The target is a type II toxin-antitoxin system VapC family toxin from Kordiimonas pumila.

Target sequence: MGQVKVVFDSCILIDYLNGIKPAKAEIEALDKGSRCISTLTWIEVMVGVEEDHIDIVSDFLASFTVLSLNADVAMASVTVRKERKIKLPDAIIEATAIANNALLVTRNTKDFQASVSVRIPYTL

Starting nanobody, numbered sequentially along the chain: QVQLVESGGGSVQAGGSLRLSCAASGKTDDINVMGWFRQAPGKEREGVAALSIVLDSTYYADSVKGRFTVSLDNAKNTVYLQMNSLKPEDTALYYCAARENFFGRLLNPENYDYWGQGTQVTVSA

A model of the two together, with the target as the first chain:
Amino acid sequence: MGQVKVVFDSCILIDYLNGIKPAKAEIEALDKGSRCISTLTWIEVMVGVEEDHIDIVSDFLASFTVLSLNADVAMASVTVRKERKIKLPDAIIEATAIANNALLVTRNTKDFQASVSVRIPYTL
Amino acid sequence: QVQLVESGGGSVQAGGSLRLSCAASGKTDDINVMGWFRQAPGKEREGVAALSIVLDSTYYADSVKGRFTVSLDNAKNTVYLQMNSLKPEDTALYYCAARENFFGRLLNPENYDYWGQGTQVTVSA
């Protein structure tokens, strides 16, 4: 049994690309097989990417396991949305971690609190 | 602040090679992208090549692909531009540039925060 899987929120990946050292530490502490992102995180990062960066950022994102918005994630998203009253994108990201037995890593303290399943490793 | 100092410019005949250096000093830990730009007389400054430090990835203008190579020596905080198969059209003042933000077009000079003073490259027919 390897490392616990981690689902990284978009802000962590964006911080990594911008050279923020705590973000680098969080990602690089994991073996590549344990580094996951949701489909929504993939989309959110790619939306910010200019044409000349597409190949480079696509290669970077391919180093993560992209966890699909499948039926299990969708059902977990309904539960998260009802219980926590957070916006649907954040509910899907948290539900992706829950459905895949993964730890959510985020800097978003507006929608998330640190818990056994959510890690908030730094603030900016 | 980051200071950039270019060197290695000069005159060569067409088909020749030159290697430009850009030594970076100051708060270089904050730099995420390095770029090379050039400006010929009467023309606008244009992007030549860029290197993303975090992803160790390079991007080139179409006009120099296959002839120019950008590389980084982290130990010396120095970026190089190896220019091979030089043409008279490559004659320009070459600038090193750096930026903190990863995002934004790599060959757009408006996206760069720090600039060197430039080094002249002259290619004779």
């Amino acid at each position: 049994m390897g490392q616990v899987k981690v689902v990284f929120d978009s802000c962590i990946l964006i911080d990594y690309l911008n050279g923020i050292k705590p973000a680098k530490a969080e990602i690089e502490a994991l073996d590549k097989g344990s580094r996951c992102i949701s489909t929504l995180t993939w989309i959110e990062v790619m939306v910010g990417v200019e044409e000349d960066h597409i190949d480079i950022v696509s290669d970077f994102l391919a180093s993560f396991t992209v966890l699909s918005l499948n039926a299990d994630v969708a059902m977990a998203s309904v539960t998260v949305r009802k219980e926590r009253k957070i916006k649907l994108p954040d509910a899907i990201i948290e539900a992706t971690a829950i459905a895949n037995n993964a730890l959510l890593v985020t800097r978003n303290t507006k929608d998330f609190q640190a818990s056994v399943s959510v890690r908030i490793p730094y603030t900016l | 602040q980051v200071q950039l100092v270019e060197s290695g410019g000069g005159s060569v005949q067409a088909g020749g090679s030159l290697r430009l250096s850009c030594a970076a000093s100051g708060k270089t830990d904050d730099i995420n992208v390095m770029g090379w730009f050039r400006q010929a007389p009467g023309k606008e400054r244009e992007g030549v090549a860029a290197l993303s430090i975090v992803l160790d990835s390079t991007y080139y203008a179409d006009s120099v692909k296959g002839r120019f190579t950008v590389s980084l020596d982290n130990a010396k905080n120095t970026v190089y531009l190896q220019m091979n198969s030089l043409k008279p059209e490559d004659t320009a003042l070459y600038y090193c540039a750096a930026r903190e933000n990863f995002f934004g077009r790599l060959l757009n000079p408006e996206n760069y925060d720090y600039w060197g003073q430039g080094t002249q490259v002259t290619v004779s027919a």

All structures and outcomes here are a model's predictions, plausible but untested by experiment.

Step 1. When you put p.Asn32Ala into the binder, predicted affinity for the target rises. In CDR1, Asn32 rests against the target's Asn18 and hydrogen-bonds to its backbone. Alanine gives up the bond but keeps the contact, and the binder's Asp29 now also nestles against its salt-bridge partner, target Lys21. A small side chain may suit this spot better than a polar one that must shed water to bind. This variant becomes the current lead.

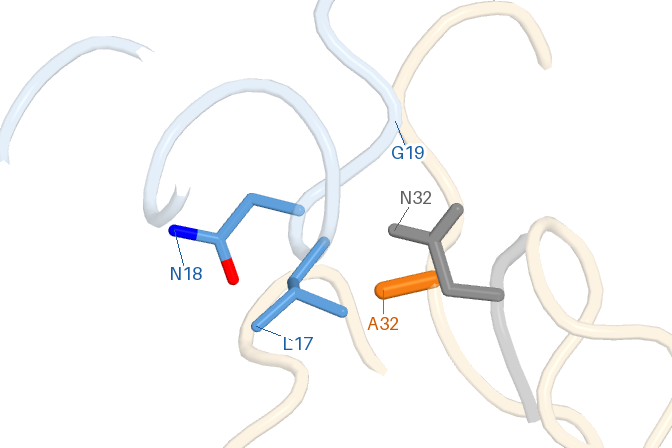
The p.Asn32Ala edit, with the old side chain gray, the new one orange, and target Leu17, Asn18 and Gly19 blue. Dashes in these pictures mark polar contacts in a single prediction; a bond that most other predictions lack is treated as absent in the text.

Step 2. If the binder is given p.Glu100Gln + p.Phe102Val, it will likely bind far worse than the current lead. In CDR3, Glu100 only grazes target Asn18, whereas Phe102 lies against target Leu17, Asn18, His53 and Val57, with backbone hydrogen bonds to Asn18 and His53. The variant cannot be placed reliably. Losing the ring is the likelier cause, though this step does not separate the edits.

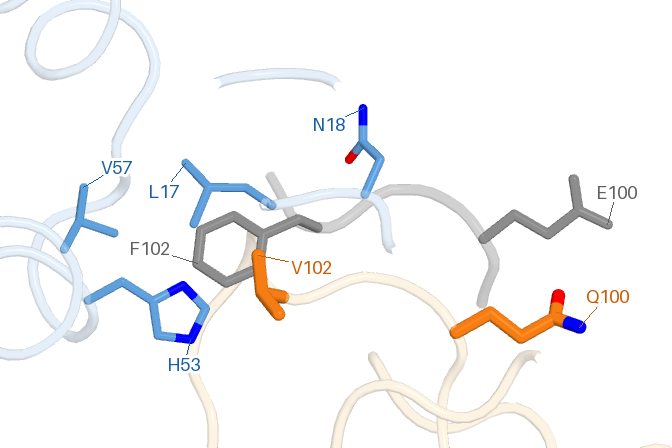
The p.Glu100Gln + p.Phe102Val edits with target Leu17, Asn18, His53 and Val57.

Step 3. Once the p.Leu106Asn variant is considered, binding is expected to decrease sharply relative to the current lead. Leu106 in CDR3 covers target Asp52 and His53 and hydrogen-bonds to Asp52 through its backbone. No dependable binding geometry emerges with asparagine, suggesting that leucine's nonpolar bulk matters even beside polar residues.

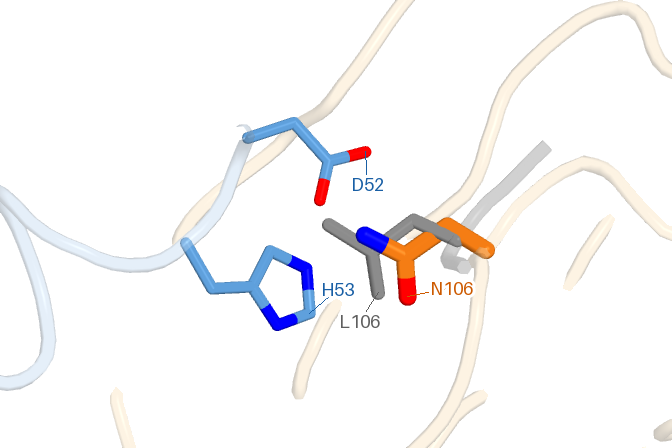
The p.Leu106Asn edit with target Asp52 and His53.

Step 4. The edit p.Phe102Thr is evaluated for its effect on binding, and the prediction is strongly unfavorable. The model cannot settle on a complex, and this time binder position 102 alone is responsible. Threonine is probably too short and polar to replace a ring spanning target Leu17 and Val57.

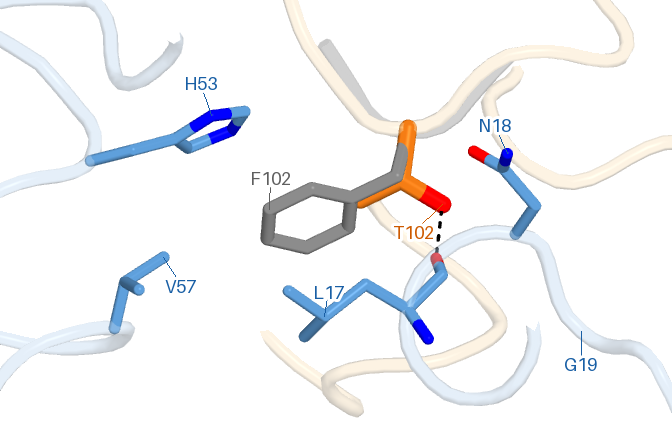
The p.Phe102Thr edit with target Leu17, Asn18, His53 and Val57.

Step 5. When you put p.Ala32Ile + p.Leu55Met into the binder, predicted affinity falls steeply. Ala32 sits against target Asn18, and Leu55 in CDR2 meets a hydrophobic patch of target Leu17, Ile56 and Phe60. The new contacts are uncertain. Isoleucine may crowd its site, flexible methionine may fit the patch poorly, or both.

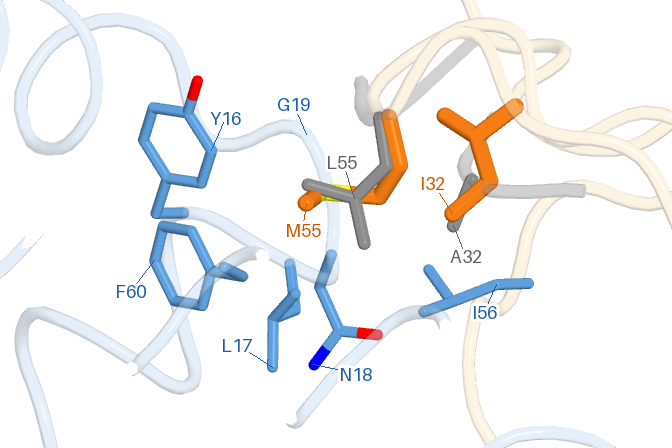
The p.Ala32Ile + p.Leu55Met edits with target Leu17, Asn18, Ile56 and Phe60.

Step 6. If the binder is given p.Val54Ala, it will likely bind the target better. Valine at this CDR2 position contacts target Tyr16, while alanine reaches both Tyr16 and Leu17. Trimming the branched side chain may let the loop settle closer to the helix. The edit joins p.Asn32Ala in the current lead.

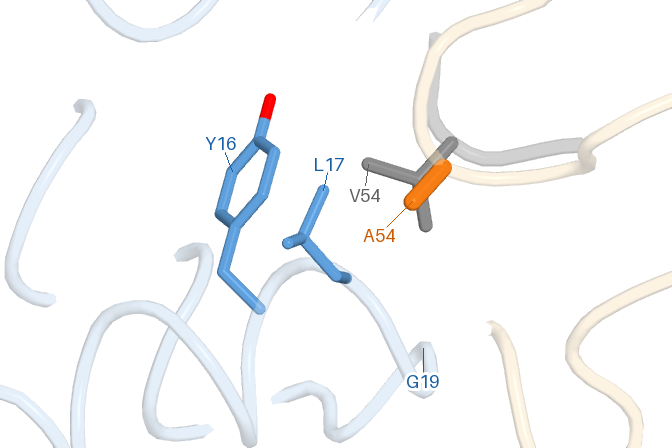
The p.Val54Ala edit with target Tyr16, Leu17 and Gly19.

Step 7. Once p.Tyr59Leu + p.Phe102Trp is introduced, binding is expected to drop far below that of the current lead. The pair removes the CDR2 ring that leans on target Asp52 and enlarges the CDR3 ring beside target Leu17 and Val57. With no trustworthy complex to inspect, either edit could be responsible.

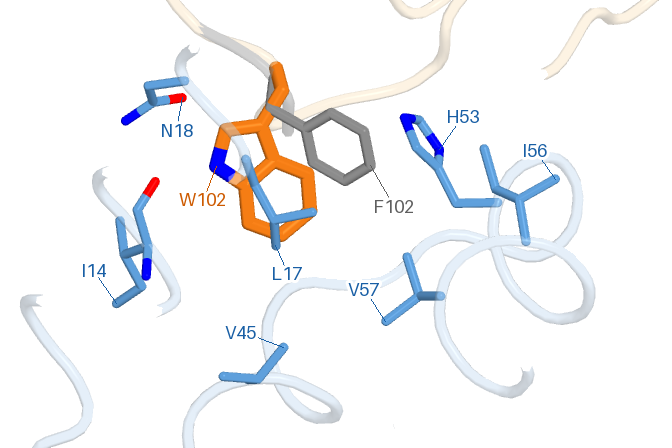
The p.Phe102Trp edit, overlaid on the earlier design's pose, with target Leu17, Asn18, His53 and Val57.

Step 8. The pair p.Glu100Thr + p.Gly104Tyr is evaluated, and the predicted effect is strongly unfavorable. Both original CDR3 residues make only glancing contact, Glu100 with target Asn18 and Gly104 with target Glu50, Asp52 and His53. The variant's placement is unresolved. Tyrosine may not fit where glycine does, but its effect is not isolated.

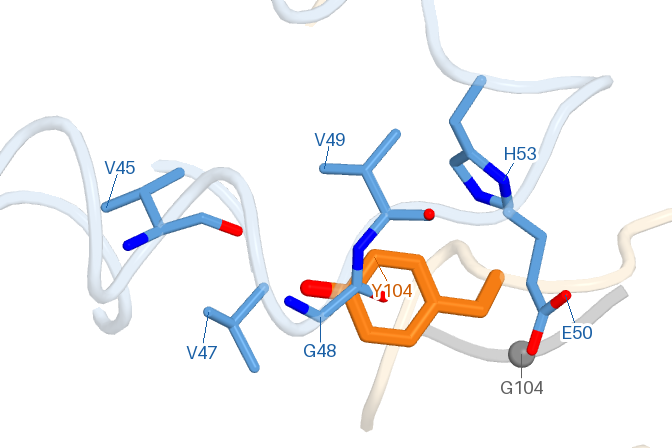
The p.Gly104Tyr edit, overlaid on the earlier design's pose, with target Gly48, Val49, Glu50 and His53.

Step 9. When you put p.Ser57Ile + p.Leu106Phe into the binder, modelled affinity falls sharply. Position 57 in CDR2 keeps its contact with target Ile56. Phe106 still meets target His53 but loses both the contact and the backbone bond with Asp52, and the binder's Phe102 loses its hold on His53. These losses suggest that the larger residue displaces CDR3, although Ile57 may contribute.

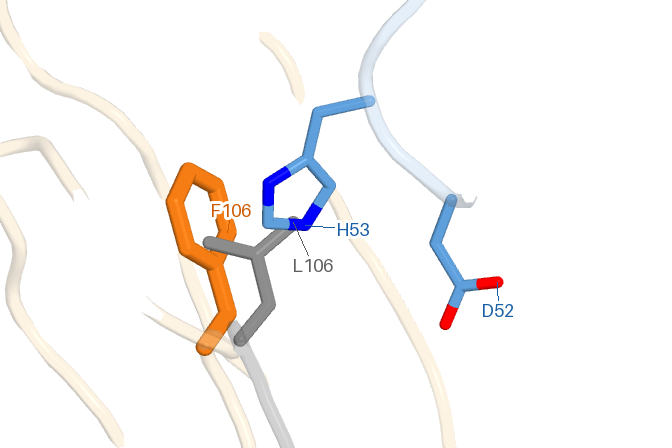
The p.Leu106Phe edit with target Asp52 and His53.

Step 10. If the binder is given p.Ile31Leu + p.Phe102Leu, it will likely bind far worse. Ile31 in CDR1 only brushes target Asn18, so suspicion falls on replacing the much more engaged Phe102. Leucine is hydrophobic but lacks a flat aromatic face. No reliable structure is available to check this explanation.

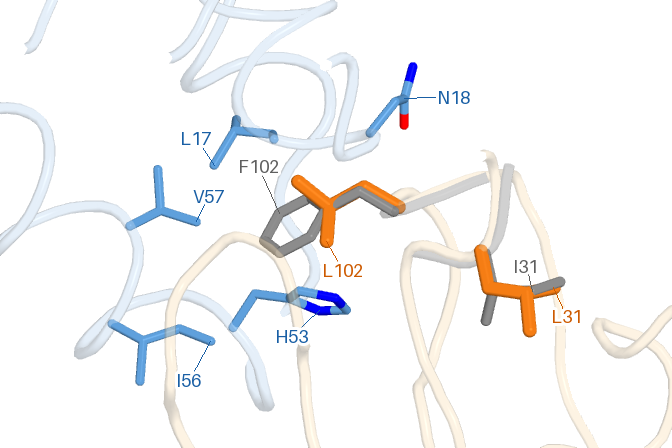
The p.Ile31Leu + p.Phe102Leu edits, overlaid on the earlier design's pose, with target Leu17, Asn18, His53 and Val57.

Step 11. Once p.Phe102Trp is considered alone, binding is expected to decrease greatly relative to the current lead. The model again finds no convincing arrangement, so an aromatic ring is not enough. Since smaller and larger replacements both fare badly, the site between target Leu17, Asn18, His53 and Val57 appears to select for phenylalanine's shape.

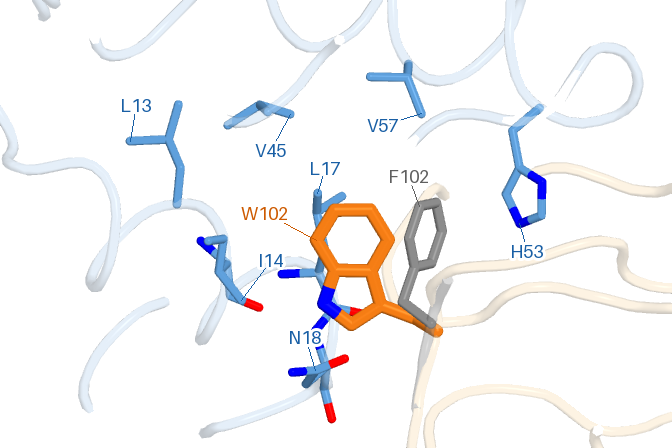
The p.Phe102Trp edit, overlaid on the earlier design's pose, with target Ile14, Leu17, Val45, His53 and Val57.

Step 12. The edit p.Tyr59Trp is evaluated, and the prediction is unfavorable. Tryptophan trades tyrosine's packing against target Asp52 for a hydrogen bond to that residue's backbone and contacts with target His53 and Ile56. Meanwhile, the binder's Phe102 loses its backbone bond to His53. The added contacts may not repay the cost of accommodating a larger ring.

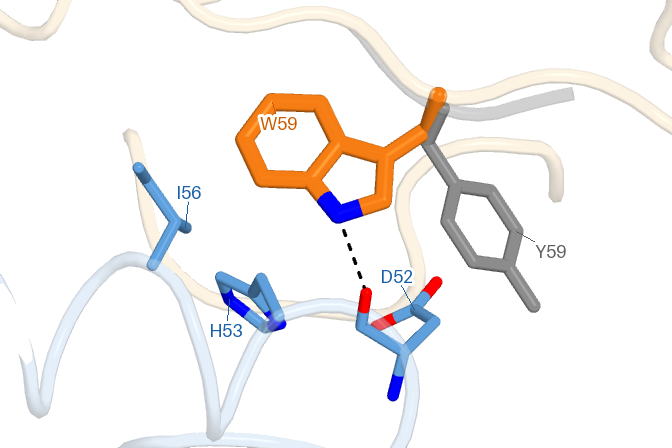
The p.Tyr59Trp edit with target Asp52, His53 and Ile56.

Step 13. When you put p.Leu106Asp into the binder, predicted affinity plunges. Aspartate keeps the backbone bond to target Asp52 and adds a hydrogen bond to target His53, while the binder's Phe102 loses its own. It also brings a negative charge close to Asp52, probably causing repulsion. Because neutral asparagine also fares badly, losing leucine's nonpolar surface likely matters too.

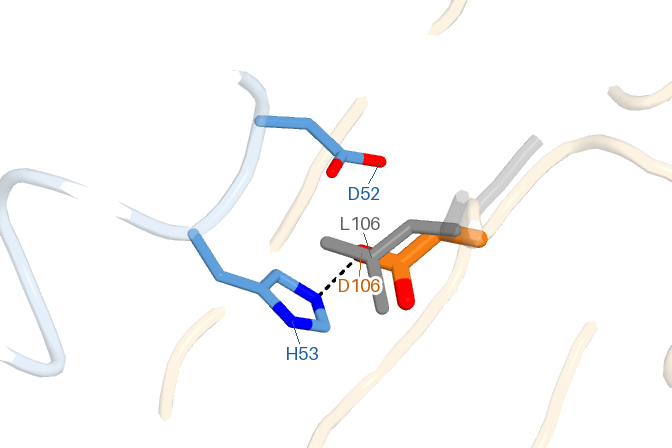
The p.Leu106Asp edit with target Asp52 and His53.

Step 14. If the binder is given p.Arg99Asn + p.Phe103Leu, it will likely bind much worse. In CDR3, Arg99 hardly reaches target His53, while Phe103 lies across target Ile14, Gly48 and Val49. The variant has no well-defined placement. Leucine may cover that surface poorly, or arginine may be needed to shape the loop.

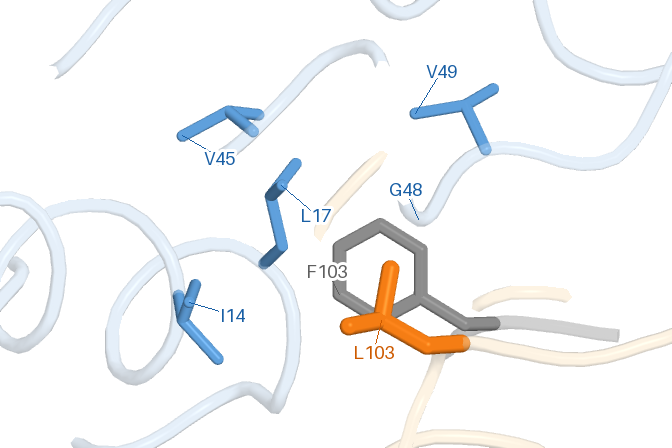
The p.Phe103Leu edit with target Ile14, Gly48 and Val49.

Step 15. Once the p.Tyr59Lys variant is considered, binding is expected to fall far below that of the current lead. Lysine keeps the contact with target Asp52 and adds a salt bridge. However, the binder's Leu106 stops packing against Asp52, and its Phe102 loses the backbone bond to target His53. An exposed charge pair often gains little in water, and tyrosine may support the neighboring contacts better than lysine or tryptophan does.

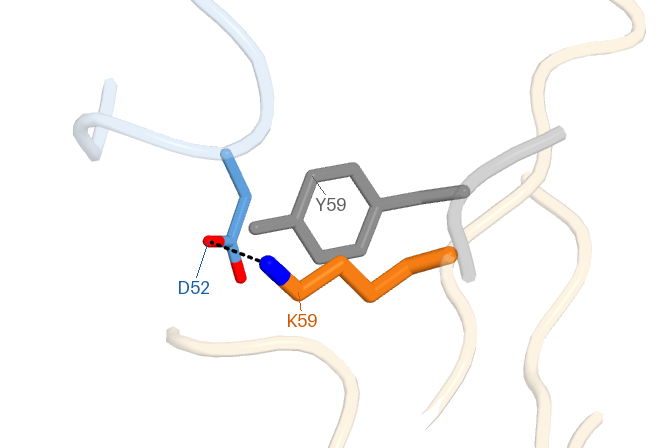
The p.Tyr59Lys edit with target Asp52.

Step 16. The edit p.Gly104Glu is evaluated, and the computed effect is unfavorable. Where glycine makes little contact, glutamate gains a backbone bond to target His53. The binder's Phe103 also picks up target Asn18, but its Ala54 loses target Leu17. The contacts do not clearly explain the decline; lost flexibility or added charge near target Glu50 might.

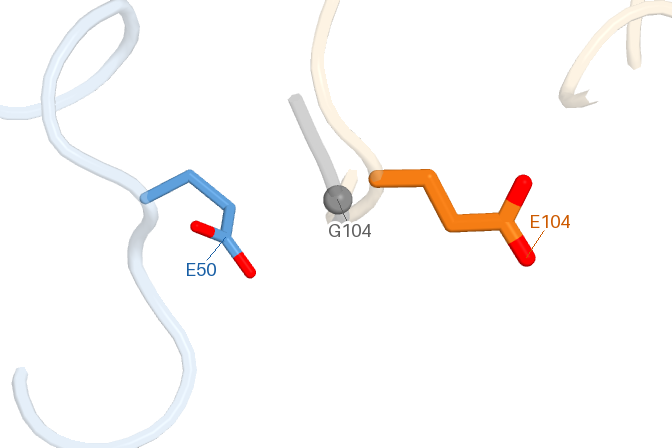
The p.Gly104Glu edit with target Glu50.

Step 17. When you put p.Asp30Asn + p.Ser52Val into the binder, predicted affinity rises. In CDR1, Asn30 stays peripheral, skimming target Ile20 as well as Asn18. In CDR2, Ser52 has no lasting target contact, whereas valine rests against target Ile56. Extending the hydrophobic contact is a plausible reason, though neither edit is tested alone. The gain comes despite losing the backbone bond between binder Phe102 and target His53, and both edits enter the current lead.

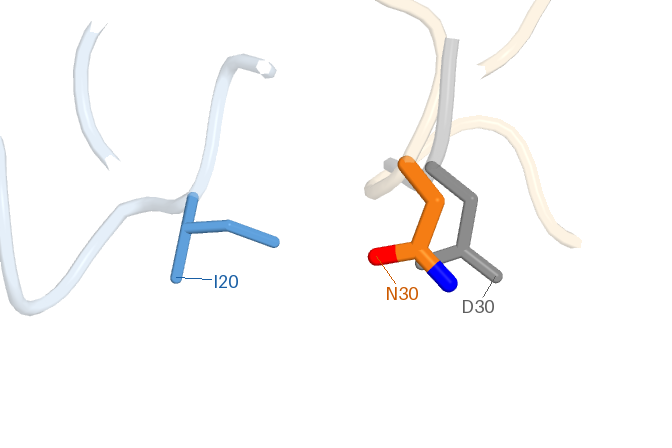
The p.Asp30Asn edit with target Ile20.

Step 18. If the binder is given p.Leu55Lys, it will likely bind far worse. Lysine keeps contact with target Ile56, reaches Tyr16 and forms a salt bridge with Asp59, but abandons Leu17 and Phe60. The binder's Asp29 also loses its salt bridge to target Lys21. New backbone bonds from binder Phe102 and Gly104 to target His53 do not compensate, suggesting that the patch needs a nonpolar partner.

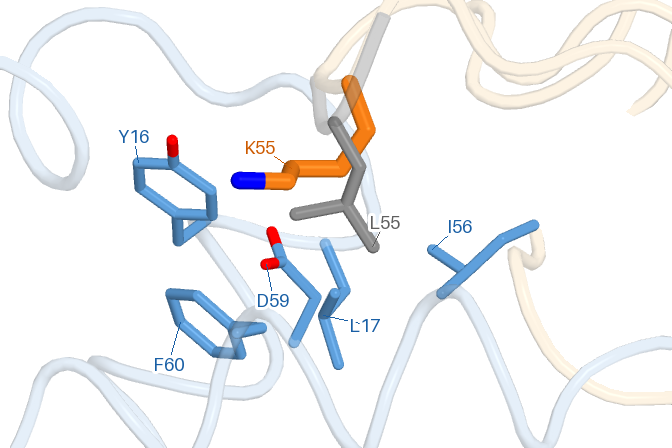
The p.Leu55Lys edit with target Tyr16, Leu17, Ile56, Asp59 and Phe60.

The best design overall carries p.Asp30Asn + p.Asn32Ala + p.Ser52Val + p.Val54Ala. It is predicted to bind far better than the starting nanobody, and its interface is modelled with confidence.

Final sequence: QVQLVESGGGSVQAGGSLRLSCAASGKTDNIAVMGWFRQAPGKEREGVAALVIALDSTYYADSVKGRFTVSLDNAKNTVYLQMNSLKPEDTALYYCAARENFFGRLLNPENYDYWGQGTQVTVSA

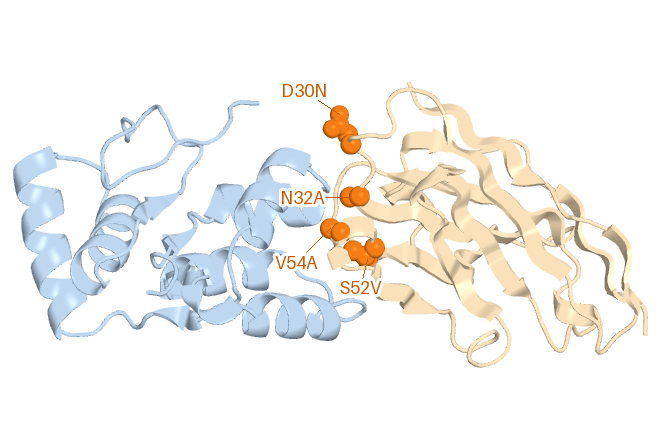
The final complex, with the target pale blue, the binder pale orange, and side chains that differ from the start as orange spheres.

Against this target, the predictions favor a closely fitted hydrophobic CDR3: Phe102 against target Leu17, Asn18, His53 and Val57, Phe103 over target Ile14, Gly48 and Val49, and Leu106 beside target Asp52 and His53. In CDR2, they favor Leu55 on the target's Leu17, Ile56 and Phe60 patch and Tyr59 against target Asp52. Small alanines suit binder positions 32 and 54, and Val52 is favored together with Asn30. Salt bridges from binder Asp29 to target Lys21 and from binder Arg105 to target Asp52 complete the modelled interface, though neither binder residue is varied.

The predictions argue against resizing the binder's Phe102, making its Leu106 polar, putting glutamate at its Gly104, or swapping its Tyr59 for tryptophan. They also disfavor lysine at binder positions 55 and 59, where a new salt bridge comes at the expense of existing packing.